Designing a minibinder against a Chroococcales mobilization protein

The target is a mobilization protein from Chroococcales cyanobacteria, or possibly one domain of it. The site lies along helices in its C-terminal half, where leucines and isoleucines mix with polar and charged residues.

Target sequence: MIKKDKSSTKKTEIVIVRVTLQEKKRLNQKALRGGTNVSEWIRRTALDKELPTPKSDRQLYANLLLIYDSLKTLRLQVKDESEEAYKNLDLIQSLLKTMIQRFLNH

The starting binder has 92 residues and meets the site mainly through helices 1 and 4.

Starting sequence: MPRLSEEDTKRIMVQILRAFVRFLRRFLGPEGAEAVDRLGRRFIRLIRSGNYDDIDEDEFEEVLDGVDAEKRELFRQFFRHMLAVLLEVRRR

Predicted structure:
Amino acid sequence: MIKKDKSSTKKTEIVIVRVTLQEKKRLNQKALRGGTNVSEWIRRTALDKELPTPKSDRQLYANLLLIYDSLKTLRLQVKDESEEAYKNLDLIQSLLKTMIQRFLNH
Amino acid sequence: MPRLSEEDTKRIMVQILRAFVRFLRRFLGPEGAEAVDRLGRRFIRLIRSGNYDDIDEDEFEEVLDGVDAEKRELFRQFFRHMLAVLLEVRRR
Repeated sequence: MIKKDKSSTKKTEIVIVRVTLQEKKRLNQKALRGGTNVSEWIRRTALDKELPTPKSDRQLYANLLLIYDSLKTLRLQVKDESEEAYKNLDLIQSLLKTMIQRFLNH
Repeated sequence: MPRLSEEDTKRIMVQILRAFVRFLRRFLGPEGAEAVDRLGRRFIRLIRSGNYDDIDEDEFEEVLDGVDAEKRELFRQFFRHMLAVLLEVRRR
């Protein structure tokens, strides 16, 4: 055995991922175009990808809060508008709350 | 685990943008209202296709020429923050 880390050289472990039929067909097509099998294509692709960092998540949350604060200011500055105008602002606020809540609940 | 996915963000941001355009157009004359409607449809298409970098802030700024100077900054800030969310979620 010439390689320094023999266990890391051999593929001895299995990871199982459930996919839909359509996803399987797409994966087969991608592997074929890459001249390899599905298992190897997935392994190479996943190992080359990076997940979002915690910094990115904090920045996204901060940006959502900035929109929310801007909405509050806008609402105060235009309070003499029609009921329809306020319905649009209320919809935006509800949608922002949904995004913020999903961020906090994960 | 239900994280805020890019697809969920797109869907919600499209709804927010549509409501925002309907609100903003009320502060514009007929010509400005038509312009912001066209802009909104174009931006929604770009969001749905994932082409966030093609969203042109200068086009939005031009629509704001028809709004009272006092309110322009509020609308500008709201739009810039929305765009910042889209650009940040793409990195996730």

All structures and effects here are computed by a model, so real binding may differ. Edits always name binder residues. Each mutant is built from and compared with the reference, the best design so far.

What does F23->L + F27->Y + L74->E + R92->L do? Binder F23 fills the space among target L74, V78, A85 and L89, while binder R92 forms a salt bridge with target D57.

Prediction: Little change is expected. The leucine at 23 reaches only target A85 and L89, and the salt bridge goes, while positions 27 and 74 keep their partners. Neither the large ring nor that bridge seems essential.

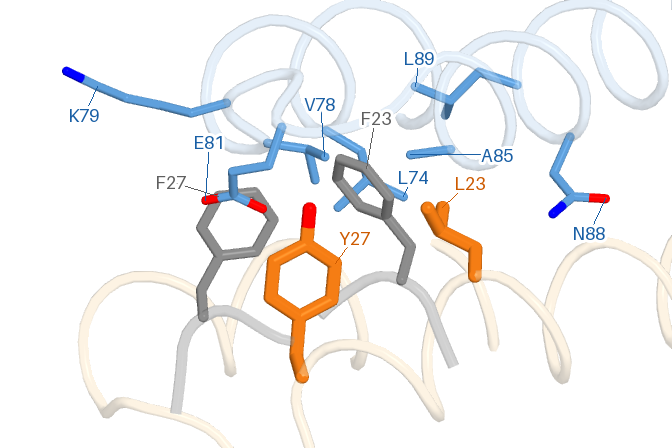
F23->L and F27->Y near target V78, A85 and L89, with old side chains gray, new ones orange and target residues blue. Only one of the repeated predictions is pictured each time, with dashes for its possible hydrogen bonds; the description keeps to bonds found in a majority of the models.

How does I12->V + A19->E + E70->M + E88->W fare? Binder I12 rests on target L95 and M99, binder A19 on target I92, and binder E88 hydrogen-bonds to target S56.

Prediction: This is expected to hurt badly, and the model finds no reliable placement. A charge against the oily target I92 is one plausible cause, and tryptophan's bulk is another.

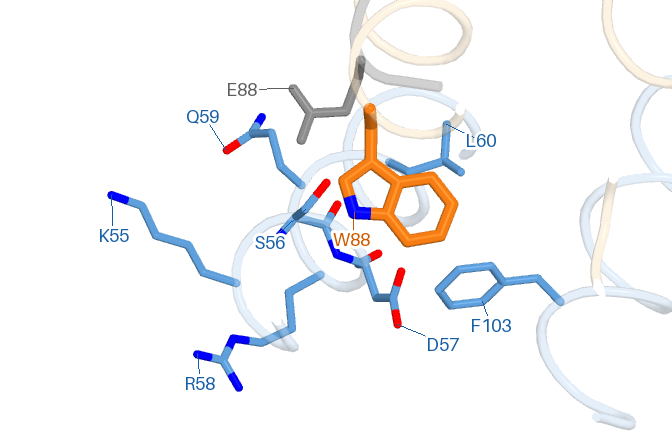
E88->W overlaid on the reference pose, near target S56, Q59 and L60.

What about Q15->Y + K71->L + R91->Q? Binder Q15 lies against target L95, binder K71 meets target V78, and binder R91 only grazes the target.

Prediction: The edits are expected to hurt greatly, leaving the binding geometry uncertain. Tyrosine and leucine should suit such nonpolar partners, so the contacts offer no clear explanation.

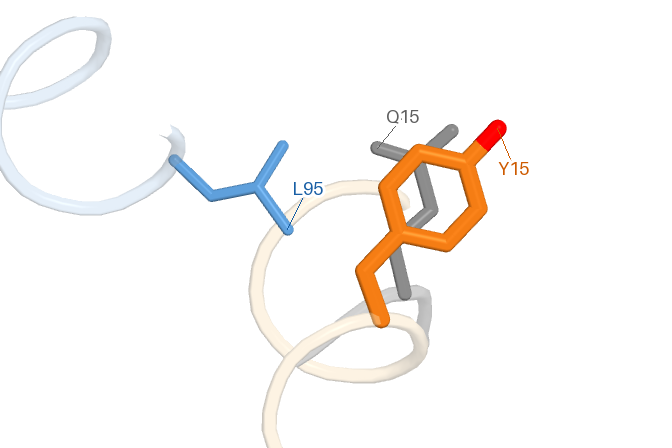
Q15->Y overlaid on the reference pose, beside target L95.

What follows from I12->L + Q15->W + R92->L? Binder I12 and Q15 share target L95, and binder R92 pairs with target D57.

Prediction: The combination is expected to hurt severely, with no dependable complex. Since R92->L was tolerated earlier, suspicion falls on helix 1, where reshaped side chains may fit poorly around target L95.

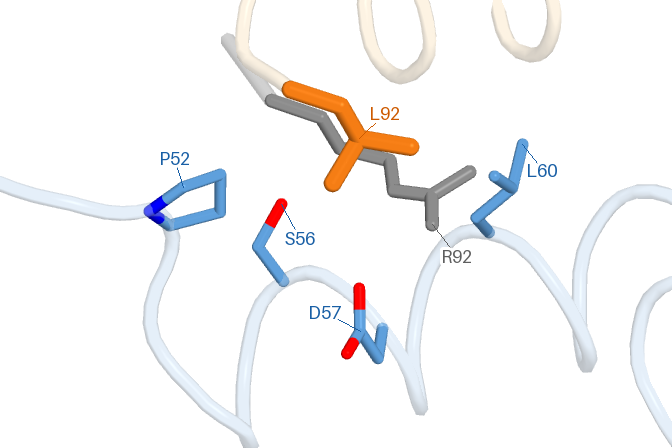
R92->L overlaid on the reference pose, near target D57 and L60.

Does M1->E + F23->A + R92->Q make a difference? Binder M1 brushes target N105, binder F23 covers the patch around target V78 and L89, and binder R92 reaches target D57.

Prediction: The mutant is expected to match the reference. Alanine still touches target A85 and L89, and glutamine hydrogen-bonds to target D57. A methyl group apparently suffices at 23.

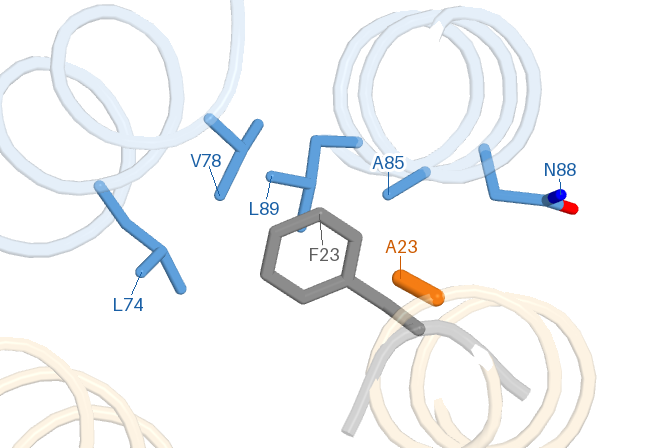
F23->A near target V78, A85 and L89.

Where does T9->P + I12->V + F23->L + F78->H lead? Binder T9 and I12 touch target M99, and binder F78 sits among target I67, S70, L71 and I92.

Prediction: These edits are expected to hurt a great deal, and no convincing arrangement emerges. Proline may disturb helix 1, and histidine brings polarity into a largely hydrophobic pocket.

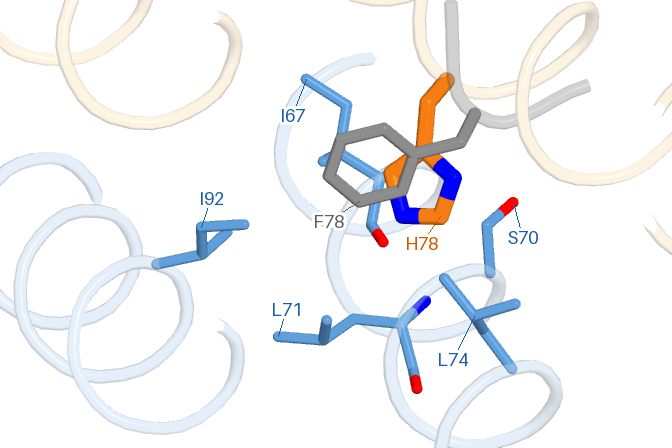
F78->H overlaid on the reference pose, near target I67, L71 and I92.

What is the effect of I12->V + F75->V + E88->D? The original side chains contact target L95 and M99, target L74, and target S56, Q59 and L60, respectively.

Prediction: The set is expected to hurt sharply, with no trustworthy pose. All these side chains shrink, and the valines may leave gaps over hydrophobic surface.

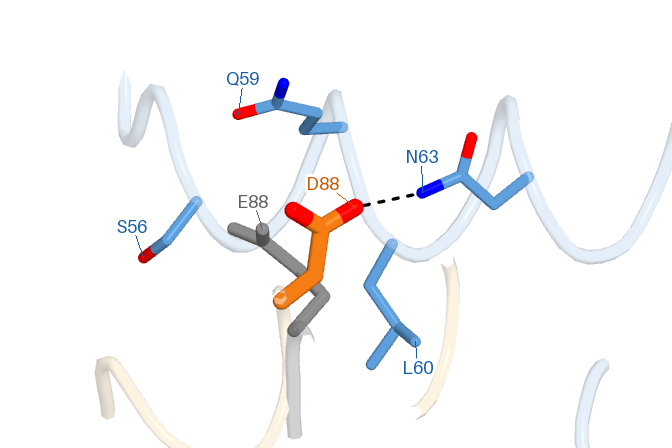
E88->D near target S56, Q59 and L60.

How about A19->G + F20->M + F23->H? Binder A19 presses on target I92, binder F20 skims it, and binder F23 lies over target A85 and L89.

Prediction: This too is expected to hurt heavily, and the binder's position becomes unclear. Glycine may loosen helix 1 and gives up the methyl facing target I92, though the other edits could contribute.

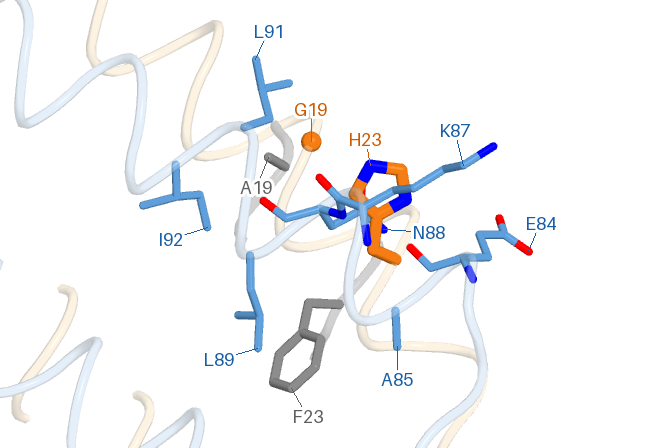
F23->H and A19->G overlaid on the reference pose, near target A85, L89 and I92.

What happens with I12->M + A19->M + L74->F? Binder I12 and A19 face target L95 and I92, respectively, and binder L74 meets target T73, L74 and Q77.

Prediction: The mutant is expected to hurt binding badly, yielding no credible complex. Every replacement is hydrophobic, so shape is the likelier problem, perhaps too much bulk between closely spaced helices.

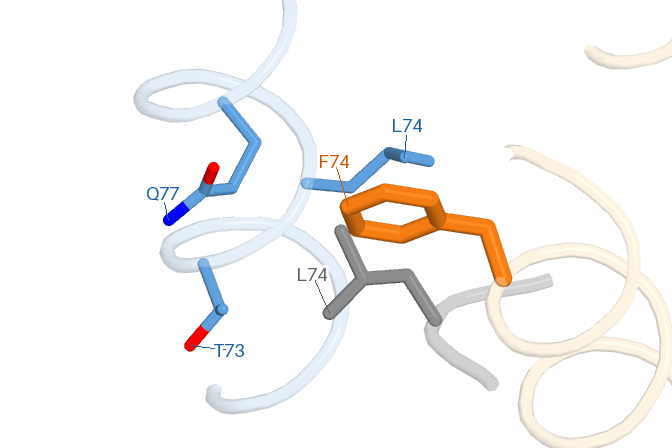
L74->F overlaid on the reference pose, near target T73, L74 and Q77.

What comes of D8->E + F23->A + A84->G + E88->A? Binder D8 pairs with target R102, binder F23 contacts target A85 and L89 among others, binder A84 grazes target N63, and binder E88 bonds to target S56.

Prediction: Together they are expected to help, and this mutant becomes the reference. Binder E8 keeps the salt bridge, while binder A88 loses the hydrogen bond but stays on target Q59 and L60. Smaller side chains may let the helices settle better, although no single edit can be credited.

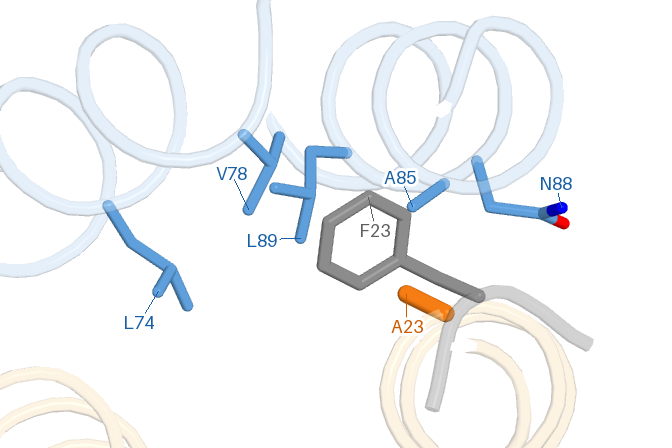
F23->A beside target A85 and L89.

What does F78->I + H81->G + R92->Q bring? Binder F78 contacts target I67, L71 and I92, binder H81 leans on target L66 and I67, and binder R92 bridges to target D57.

Prediction: The edits are expected to help, and all pass into the reference. Binder I78 touches target S70 and L71, while positions 81 and 92 make only faint contact. Binder K71 and L74 gain partners, suggesting that helix 4 seats itself differently.

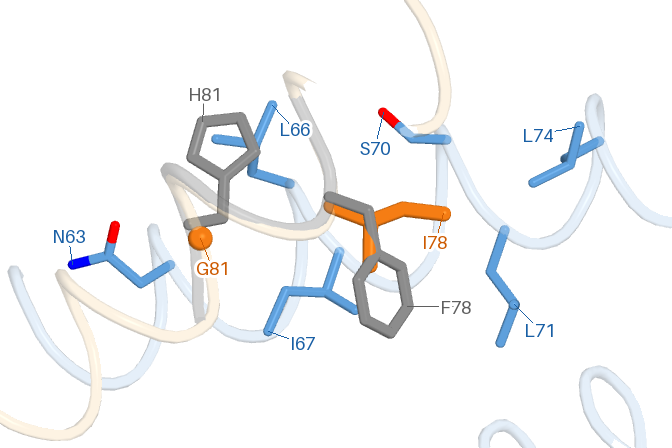
F78->I and H81->G near target L66, I67, S70 and L71, with the old binder overlaid on the new pose.

How does I16->R + A23->P + K71->N turn out? Binder I16 nestles among target I92, L95 and L96, binder A23 meets target A85 and L89, and binder K71 forms a salt bridge with target E81.

Prediction: This is expected to hurt greatly, and the model cannot settle on a pose. Burying a charge, putting proline in a helix and losing the bridge are all plausible causes.

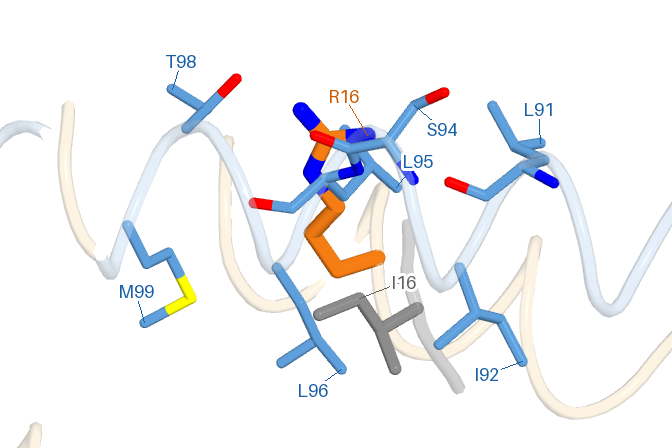
I16->R overlaid on the reference pose, near target I92, L95 and L96.

Does A23->S + D54->M + F75->Y change anything? Binder A23 sits on target A85 and L89, binder D54 has no lasting target contact, and binder F75 touches target L74.

Prediction: The effect is expected to be neutral. Serine and tyrosine keep the same partners and position 54 stays clear, so there seems to be room for both added hydroxyls.

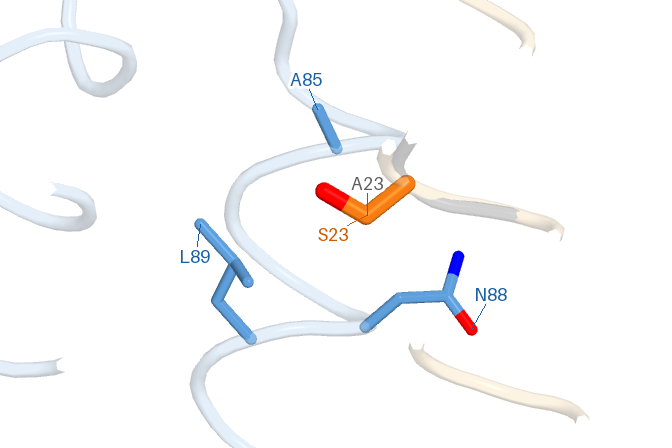
A23->S near target A85 and L89.

What results from F27->L + E70->A + Q92->M? Binder F27 covers target V78 and A85, binder E70 hydrogen-bonds to target Q77, and binder Q92 brushes target S56 and D57.

Prediction: They are expected neither to help nor to hurt. All three replacements touch only lightly, while binder R22 gains a hydrogen bond to target N88. The lost contacts may be dispensable or compensated.

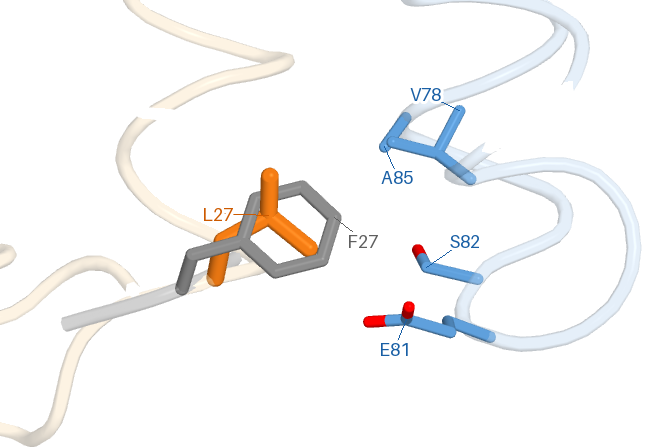
F27->L near target V78, E81 and A85.

What about D54->Y + F75->Y + G81->H? Binder D54 is off the interface, binder F75 meets target L74, and binder G81 skims target N63, L66 and I67.

Prediction: No real change is expected. The restored histidine lies against all three and hydrogen-bonds to target N63, without a better outcome. This suggests glycine at 81 was not essential to the earlier gain.

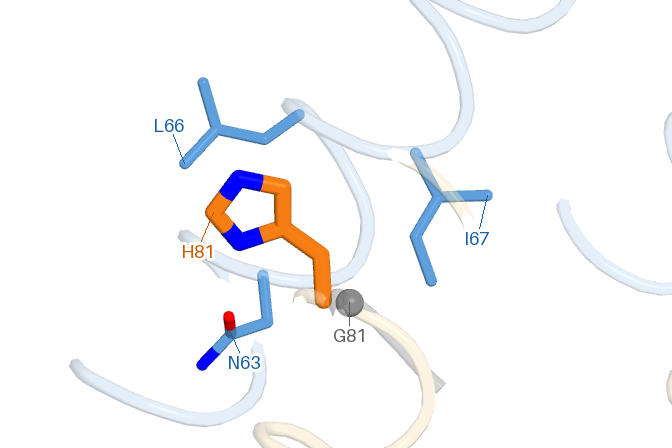
G81->H near target N63, L66 and I67.

How does I16->M + R26->E + R91->Q compare? Binder I16 contacts target I92, L95 and L96, binder R26 pairs with target E84, and binder R91 has no steady partner.

Prediction: This set is expected to help and is carried forward as the reference. Binder M16 trades target L96 for M99, binder E26 hydrogen-bonds to target S82, and the binder's N-terminus gains backbone bonds to target F103 and H106. Flexible methionine may follow the hydrophobic surface better, and these gains perhaps outweigh the lost salt bridge.

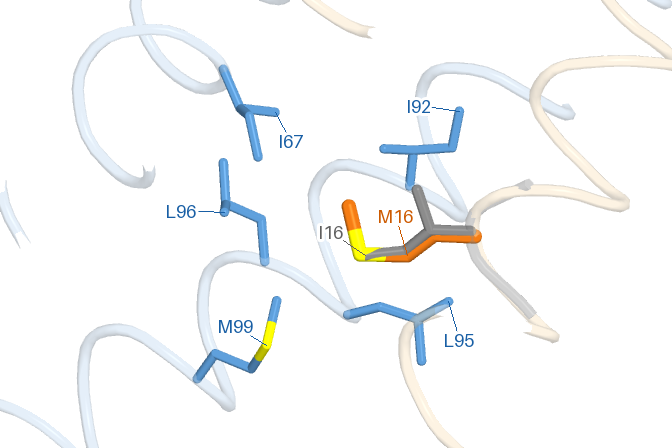
I16->M among target I92, L95, L96 and M99.

What does E70->A + L74->N + I78->M do? Binder E70 bonds to target Q77, binder L74 touches target S70, T73 and L74, and binder I78 meets target S70 and L71.

Prediction: The mutant is expected to stay level with the reference. Binder N74 takes over the bond to target Q77. Binder M78 reaches target I92 as binder F20 loses it, so the exchanges may cancel.

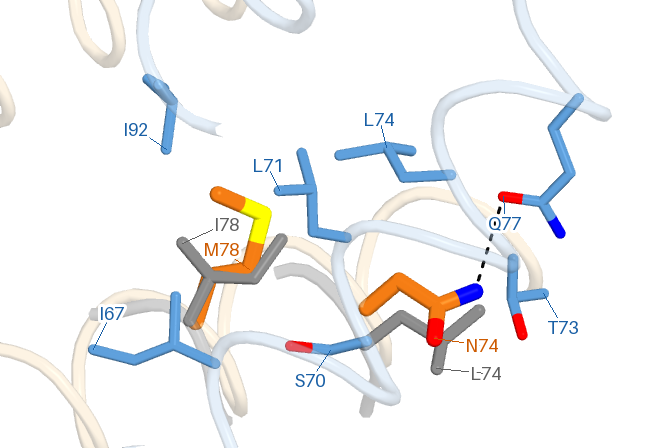
I78->M and L74->N near target S70, L71, Q77 and I92.

And E8->L + R22->K + I78->M? Binder E8 pairs with target R102, binder R22 rests on target N88, and binder I78 lies on target S70 and L71.

Prediction: Little difference is expected. Leucine still touches target R102 without a salt bridge, lysine keeps target N88, and methionine again reaches target I92. The charge at 8 appears optional.

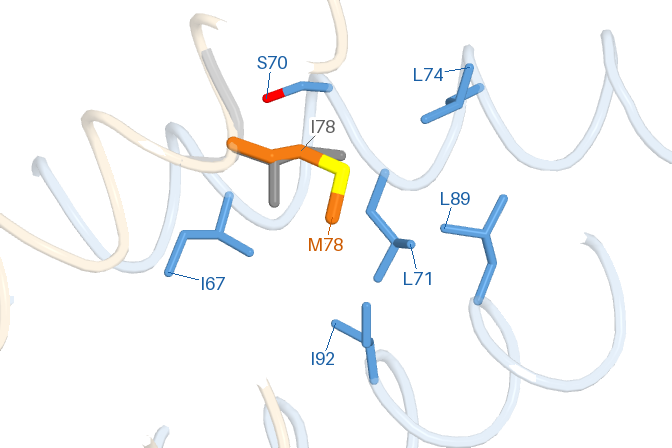
I78->M near target S70, L71 and I92.

The best design overall is the reference made by I16->M + R26->E + R91->Q, which also carries D8->E + F23->A + F78->I + H81->G + A84->G + E88->A + R92->Q. It is predicted to be far better than the start, with a confidently modelled interface.

Final sequence: MPRLSEEETKRIMVQMLRAFVRALREFLGPEGAEAVDRLGRRFIRLIRSGNYDDIDEDEFEEVLDGVDAEKRELFRQIFRGMLGVLLAVRQQ

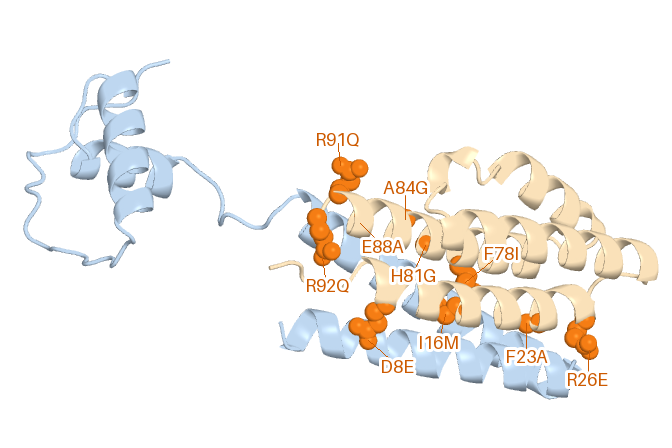
The final complex, with the target pale blue, the binder pale orange and side chains that differ from the start as orange spheres.

The predictions favor two binder helices with closely fitted hydrophobic faces. On helix 1, binder I12, M16 and A19 cover the strip formed by target I92, L95 and M99, and a small residue suffices at 23. On helix 4, they favor a medium hydrophobic side chain at binder 78 against target L71, an aromatic at 75 against target L74, and compact residues at 85, 88 and 89 around target L60. Binder positions 8, 70, 74, 81 and 92 tolerate some changes in polarity.

The predictions argue against charges at binder 16 or 19, large aromatics at 15 or 88, and prolines in helix 1. Every mutant altering binder I12, A19 or K71 also fares badly. These edits always come with others, so each is a suspect rather than an isolated cause.